A tyrosine on one of the target's loops marked this binding site, with a row of aromatic and leucine side chains beside it and acidic residues around the edges. The target was a bacterial DUF1934 domain-containing protein, and the binder was a helical minibinder of 79 residues. Nothing was measured in a lab: every structure and outcome here was computed.

Target sequence: MTPRRAVVELELISRIDQDGDCTETRTFARGELTRLRDSVTLAYREPDGDSRTQIRLSENGQALIHRTGEFSGRIPVCPGEWAEFLYHTPYGDLELACEGLELLLEEENTAGQLVLRYRIGTPDGDIISENHITIIYKESAN

Starting binder: MKKYLKILFKVLRKFKKKYPGLSRRQKFFFLFKFREKYEKDIELKAKENGLSPEEYAKKEAEKFFEKNYKKFLKLKKKK

Here is the predicted structure of the unmutated complex.
């Protein structure tokens, strides 16, 4: 029952599709994996140096993406459901919504792969983007 | 101005491709400044110009972002 923490090396592959205009980025980071009985959390610092991201995947099949920093928000990723959230910027807040499409976690000993697919849109039903995040992690060798 | 966010993000995406130096802060600054100036009048002004609100918002956002980013570039060139 004790939380298990490990330092991990992460490869993040982010694909964002907006009306057929697709952008893909690949980023490497060092982060922390926290494993509890009912959840797994990955936490890392974004390449910009000021932002942090925490992704919690719960055993109930939902995830929460929590971004902090100058641009911040708590993005609920619920498969098959739209959930509203606020996206905070230095210039104001945007009311947005997220629909979860796919959440997968595959683990093997000290390594794993997390896949998140979701749509970002407005509460009114307009779709802004479809995001596909793949995180490949491996516990750091000492 | 929720129903125009999709259009504004679409315009900003194309704008970023044209001007790769556009920062994330500038993107959202322009988005919020545009909403502040045009949000209340979009539907009226679109009708006056024979355009749908979406077409008007797209056209005016493209002009607004271009104008304001060019001002930034002008200031950046000063030493």
């Amino acid at each position: 029952m004790t939380p298990r923490r490990a330092v991990v090396e992460l490869e993040l592959i982010s694909r964002i599709d907006q009306d057929g205009d697709c952008t893909e980025t690949r980023t490497f980071a060092r982060g922390e994996l926290t494993r509890l009985r009912d959840s797994v959390t990955l936490a890392y610092r974004e390449p910009d140096g000021d932002s942090r991201t925490q992704i919690r995947l719960s055993e109930n099949g939902q995830a929460l993406i929590h971004r902090t920093g100058e641009f911040s928000g708590r993005i609920p990723v619920c498969p098959g459901e739209w959930a509203e959230f606020l996206y905070h910027t230095p210039y104001g807040d945007l009311e947005l919504a997220c629909e979860g499409l796919e959440l997968l976690l595959e683990e093997e000993n000290t390594a794993g792969q997390l896949v998140l697919r979701y749509r970002i849109g407005t509460p009114d039903g307009d779709i802004i983007s479809e995001n596909h995040i793949t995180i490949i992690y491996k516990e750091s060798a000492n | 101005m929720k129903k125009y966010l999709k259009i504004l993000f679409k315009v900003l995406r194309k704008f970023k491709k044209k001007y790769p130096g556009l920062s994330r802060r500038q993107k959202f600054f322009f988005l919020f400044k545009f909403r502040e100036k045009y949000e209340k009048d979009i539907e009226l002004k679109a009708k006056e110009n024979g355009l749908s609100p979406e077409e008007y918002a797209k056209k005016e956002a493209e002009k607004f972002f271009e104008k304001n980013y060019k001002k930034f570039l002008k200031l950046k060139k000063k030493k």

That tyrosine was the target's Y91. The binder's second helix met it with F28, F29 and F32, while the first helix lay across the target's L94 and I128 and offered positive charges to its D19 and D21.

## Trial 1: Both helices

The swaps were L to F at position 5, R to M at 25, F to Y at 28 and F to V at 32. The predicted verdict was strongly destabilizing for binding, and the starting design remained the running best.

The variant had no reliable pose, so only the old contacts offered clues. The binder's R25 had formed a salt bridge with the target's E70, which methionine cannot do. Its F32 had covered the target's Y91 through L94, probably too broad a patch for valine.

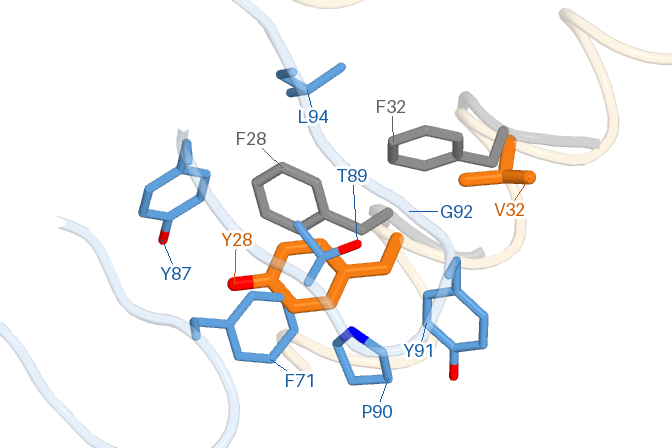
F to Y at 28 and F to V at 32, laid onto the earlier pose near the target's Y91 and L94, with old side chains gray, new ones orange and target residues blue. Each close-up shows one of several predicted models, with close polar atoms joined by dashes; some don't hold up in repeat predictions, and the text doesn't count them.

## Trial 2: Positions 10, 24 and 28

With K to H at position 10, R to V at 24 and F to L at 28, predicted binding came out far weaker than for the running best.

The complex could not be modelled with confidence. The binder's F28 had nestled among the target's F71, Y87, T89, Y91 and L94, where leucine would offer less surface and no ring. Mostly uncharged histidine may also have given up K10's salt bridge to the target's D19.

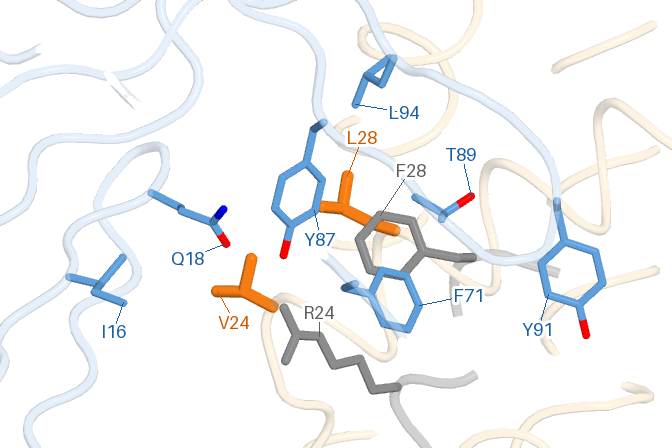
F to L at 28 and R to V at 24, with the target's F71, Y87 and Y91.

## Trial 3: Positions 24 and 29

Computationally, the binder carrying R to K at position 24 and F to Y at 29 bound very unfavorably compared with the running best.

The binder's R24 had rested on the target's F71, and its F29 on the target's Y91. The swaps preserved a charge and a ring, yet no dependable pose emerged. The contacts did not explain why.

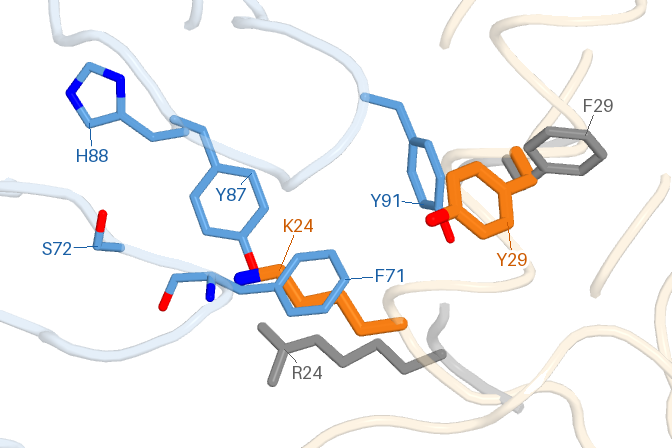
F to Y at 29 and R to K at 24, laid onto the earlier pose near the target's F71 and Y91.

## Trial 4: The N-terminus and position 28

For K to R at position 2, K to E at 3 and F to I at 28, the computed binding call was a large loss.

The variant's placement was uncertain. Arginine could in principle have kept the binder's salt bridge from position 2 to the target's E95, but glutamate at 3 put a negative charge near the target's D126. Branched isoleucine also seemed a poor substitute for a flat ring among the target's aromatics.

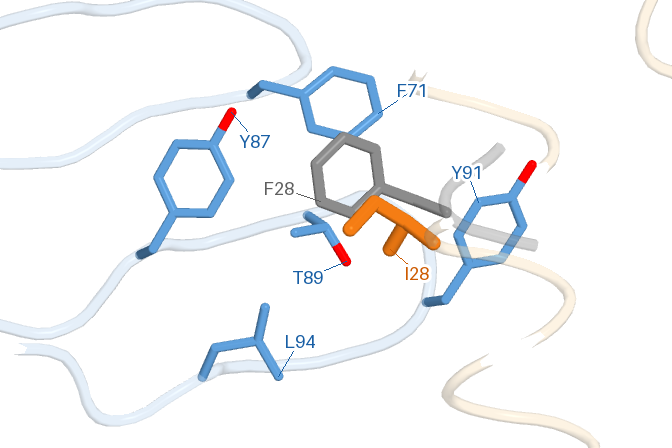
F to I at 28, with the target's F71, Y87, T89, Y91 and L94.

## Trial 5: The second and third helices

This variant carried R to H at position 25, F to Y at 28, E to K at 54 and K to I at 59. Its affinity was estimated to be higher than that of the running best, and all four swaps were carried forward.

The binder's H25 traded the salt bridge with the target's E70 for hydrogen bonds to E70 and Y91, and packed against F71 and Y91. A small polar ring plausibly suited this meeting of acid and aromatics. The binder's Y28 kept the phenylalanine's partners, while positions 54 and 59 made no lasting target contact. No swap was isolated, though tyrosine at 28 was evidently tolerable here.

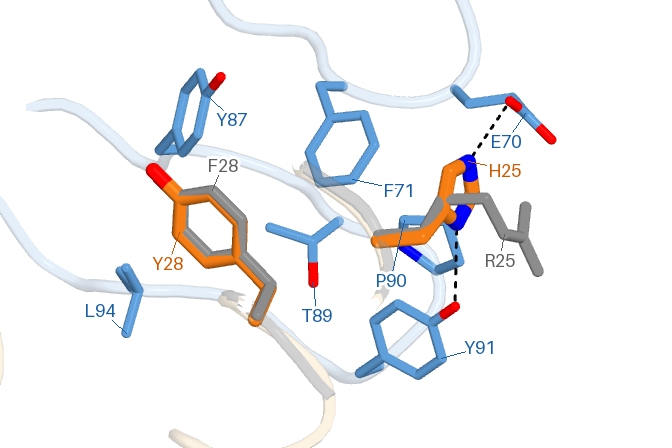
F to Y at 28 and R to H at 25, with the target's E70, F71 and Y91.

## Trial 6: Positions 9, 13, 29 and 31

With F to G at position 9, R to Y at 13, F to N at 29 and L to Y at 31, the binder was predicted to bind much worse.

No trustworthy pose was found. The binder's F9 had covered the target's L94 and I128, and glycine would leave that greasy patch bare while loosening the helix. Its R13 had touched the target's Q18 and hydrogen-bonded to T23, so several contacts were at stake together.

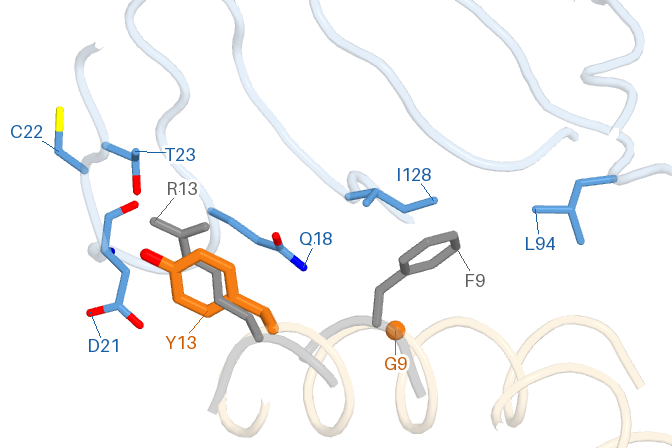
R to Y at 13 and F to G at 9, laid onto the earlier pose near the target's Q18, T23, L94 and I128.

## Trial 7: Positions 5, 6, 25 and 29

The swaps were L to A at position 5, K to Y at 6, H to A at 25 and F to Y at 29. The modelled verdict was heavily destabilizing for binding.

The docking was uncertain. Alanine would shrink the binder's contact from position 5 to the target's L94 and T122, and could not make H25's hydrogen bonds. Tyrosine at 6 also removed a positive charge beside the target's D126.

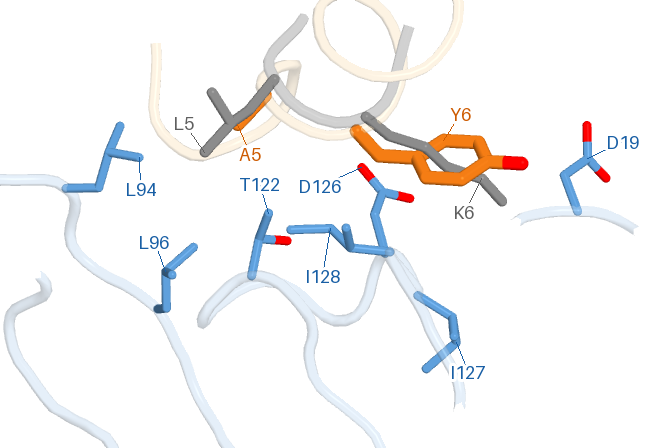
K to Y at 6 and L to A at 5, with the target's L94, T122, D126 and I127.

## Trial 8: Positions 9, 17 and 32

With F to I at position 9, K to R at 17 and F to N at 32, computed binding came out much weaker than for the running best.

The model settled on no clear arrangement. Arginine kept the charge that had paired the binder's K17 with the target's D21, so suspicion fell on the lost rings. Both had touched the target's L94, a poor partner for polar asparagine.

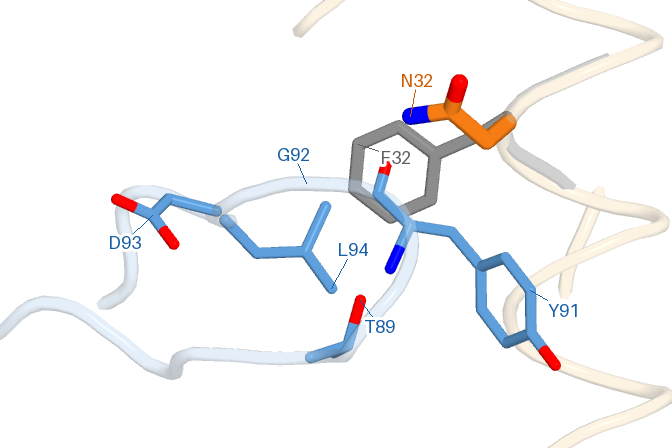
F to N at 32, laid onto the earlier pose near the target's Y91, G92, D93 and L94.

## Trial 9: Positions 9 and 28

Computationally, the binder carrying F to P at position 9 and Y to A at 28 bound far less favorably than the running best.

It lacked a credible pose. Proline tends to break helices, and alanine would leave the space between the target's F71, Y87 and Y91 largely empty. Either could have been enough.

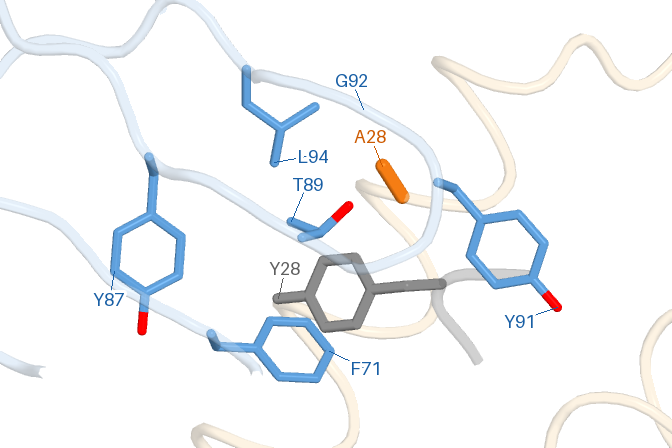
Y to A at 28, with the target's F71, Y87, T89, Y91 and L94.

## Trial 10: Positions 13, 25 and 32

The predicted binding call for R to L at position 13, H to F at 25 and F to V at 32 was a steep loss.

The complex stayed unresolved. Phenylalanine at 25 kept a ring but could not reproduce the hydrogen bonds to the target's E70 and Y91. Leucine likewise could not bond to the target's T23, and valine again shortened the binder's reach at 32.

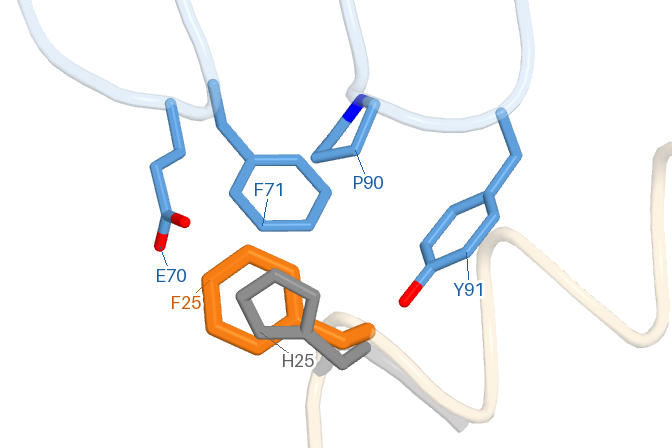
H to F at 25, laid onto the earlier pose near the target's E70, F71 and Y91.

## Trial 11: Positions 9, 13 and 29

With F to I at position 9, R to M at 13 and F to L at 29, affinity was estimated to be far below that of the running best.

There was no firm pose to inspect. Isoleucine and leucine stayed greasy, hinting that the target's L94, I128 and Y91 needed size and shape too. However, methionine also stripped the charge from the binder's position 13, near the target's Q18 and D21.

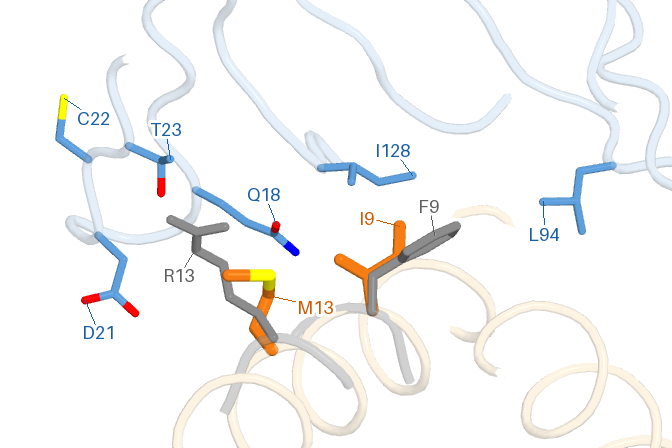
R to M at 13 and F to I at 9, laid onto the earlier pose near the target's Q18, D21, L94 and I128.

## Trial 12: Positions 24 and 29 again

With R to K at position 24 and F to Y at 29, the binder was predicted to bind better, and it became the running best.

The binder's K24 stayed on the target's F71 but lacked arginine's salt bridge to D48, while its Y29 still leaned on the target's Y91. Elsewhere, the binder's K6 and R13 gained salt bridges to the target's D19 and D21, and its K2 reached P123.

The same pair had fared far worse in trial 3. The backgrounds differed only by trial 5's swaps, so perhaps the neighboring H25 and Y28 let this helix accommodate the pair.

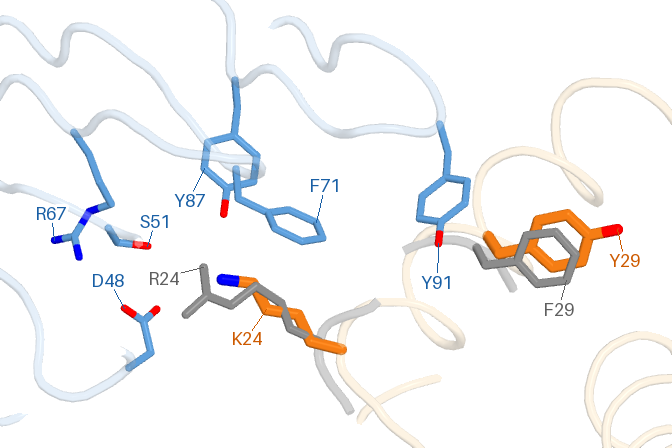
R to K at 24 and F to Y at 29, with the target's D48, F71 and Y91.

## Trial 13: Trading hydroxyls

The swaps were Y to F at position 29 and F to Y at 32. The computed verdict was sharply destabilizing for binding.

No convincing pose remained. Phenylalanine at 29 had served in earlier designs, making position 32 the likelier cause. The binder's F32 had lain against the target's Y91, G92, D93 and L94, perhaps with no room for a hydroxyl.

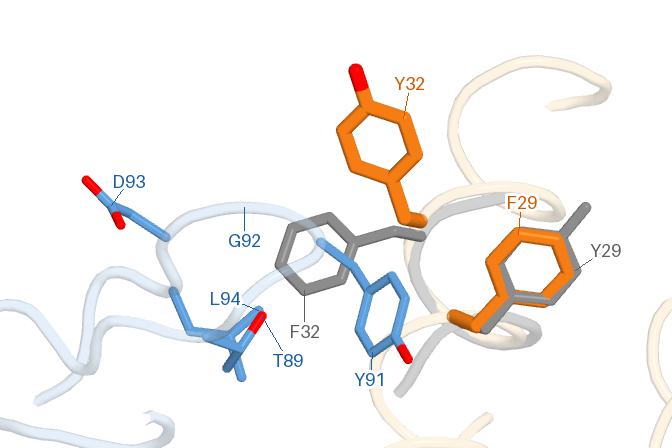
F to Y at 32 and Y to F at 29, laid onto the earlier pose near the target's Y91 through L94.

## Trial 14: Positions 40, 41 and 76

With K to P at position 40, D to E at 41 and K to I at 76, predicted binding came out about equal to the running best, and the swaps were not kept.

None of the original residues had held onto the target. The binder's new I76 only grazed the target's Y91, and its L31 lost contact with the target's L94. The main interface apparently changed little.

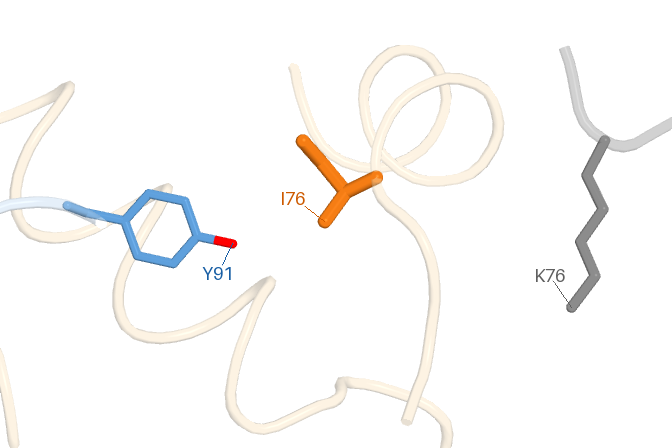
K to I at 76 near the target's Y91, with the old binder laid onto the new pose.

## Trial 15: Positions 29 and 32

Computationally, the binder carrying Y to F at position 29 and F to N at 32 bound very poorly compared with the running best.

It could not be placed reliably. Asparagine offered a small polar group where the binder's ring had covered the target's Y91 through L94. Valine, tyrosine and asparagine at 32 had now all accompanied large predicted losses, though never alone.

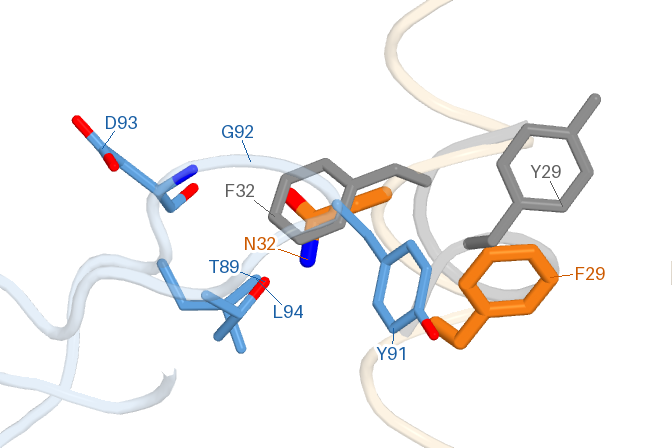
F to N at 32 and Y to F at 29, with the target's Y91, G92, D93 and L94.

## Trial 16: Positions 2, 44 and 49

The computed binding call for K to G at position 2, L to K at 44 and N to L at 49 was a gain, and all three were kept.

The binder's K2 had formed a salt bridge with the target's E95 and touched P123, whereas glycine only brushed T122 and D124. Positions 44 and 49 stayed off the interface. These contacts did not explain the gain, but the salt bridge was evidently dispensable here.

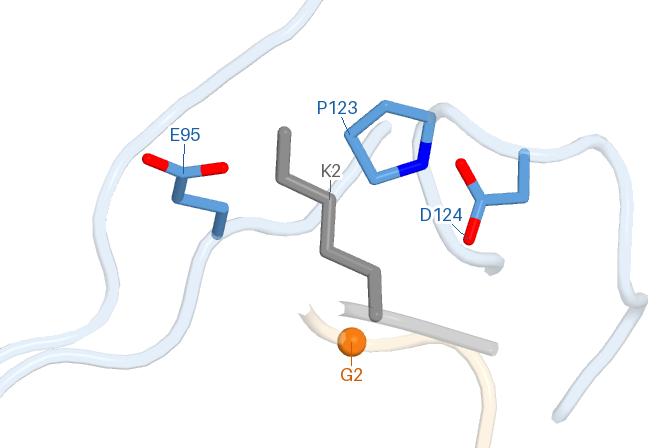
K to G at 2, with the target's E95, P123 and D124.

## What the target wanted

The best design overall combined the swaps of trials 5, 12 and 16. It had a confidently modelled interface and was predicted to bind far better than the start.

Final binder: MGKYLKILFKVLRKFKKKYPGLSKHQKYYFLFKFREKYEKDIEKKAKELGLSPKEYAKIEAEKFFEKNYKKFLKLKKKK

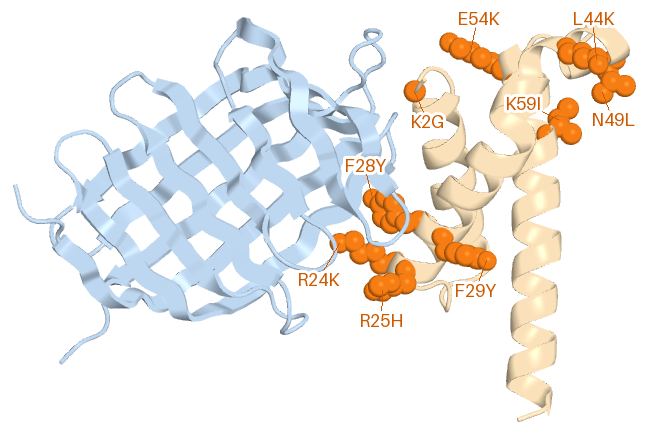
The whole final complex, with the target pale blue, the binder pale orange and side chains that differ from the start as orange spheres.

Because swaps always came in groups, these preferences were inferred from patterns. The predictions favored a large hydrophobic face on the binder: Y28 among the target's F71, Y87 and Y91, F32 along its Y91 through L94, and F9 over its L94 and I128. The binder's L5 and L31 completed the cover of the target's L94.

At the rim, they favored the binder's H25, hydrogen-bonded to the target's E70 and Y91. With H25 and Y28 present, they also favored K24 against the target's F71 together with Y29 against its Y91. The binder's K6, K10, R13 and K17 supplied positive charge opposite the target's D19 and D21.

The predictions argued against giving up the ring at binder positions 9, 28 or 29, replacing F32 even with tyrosine, resizing L5, or putting nonpolar side chains at 13 and 25.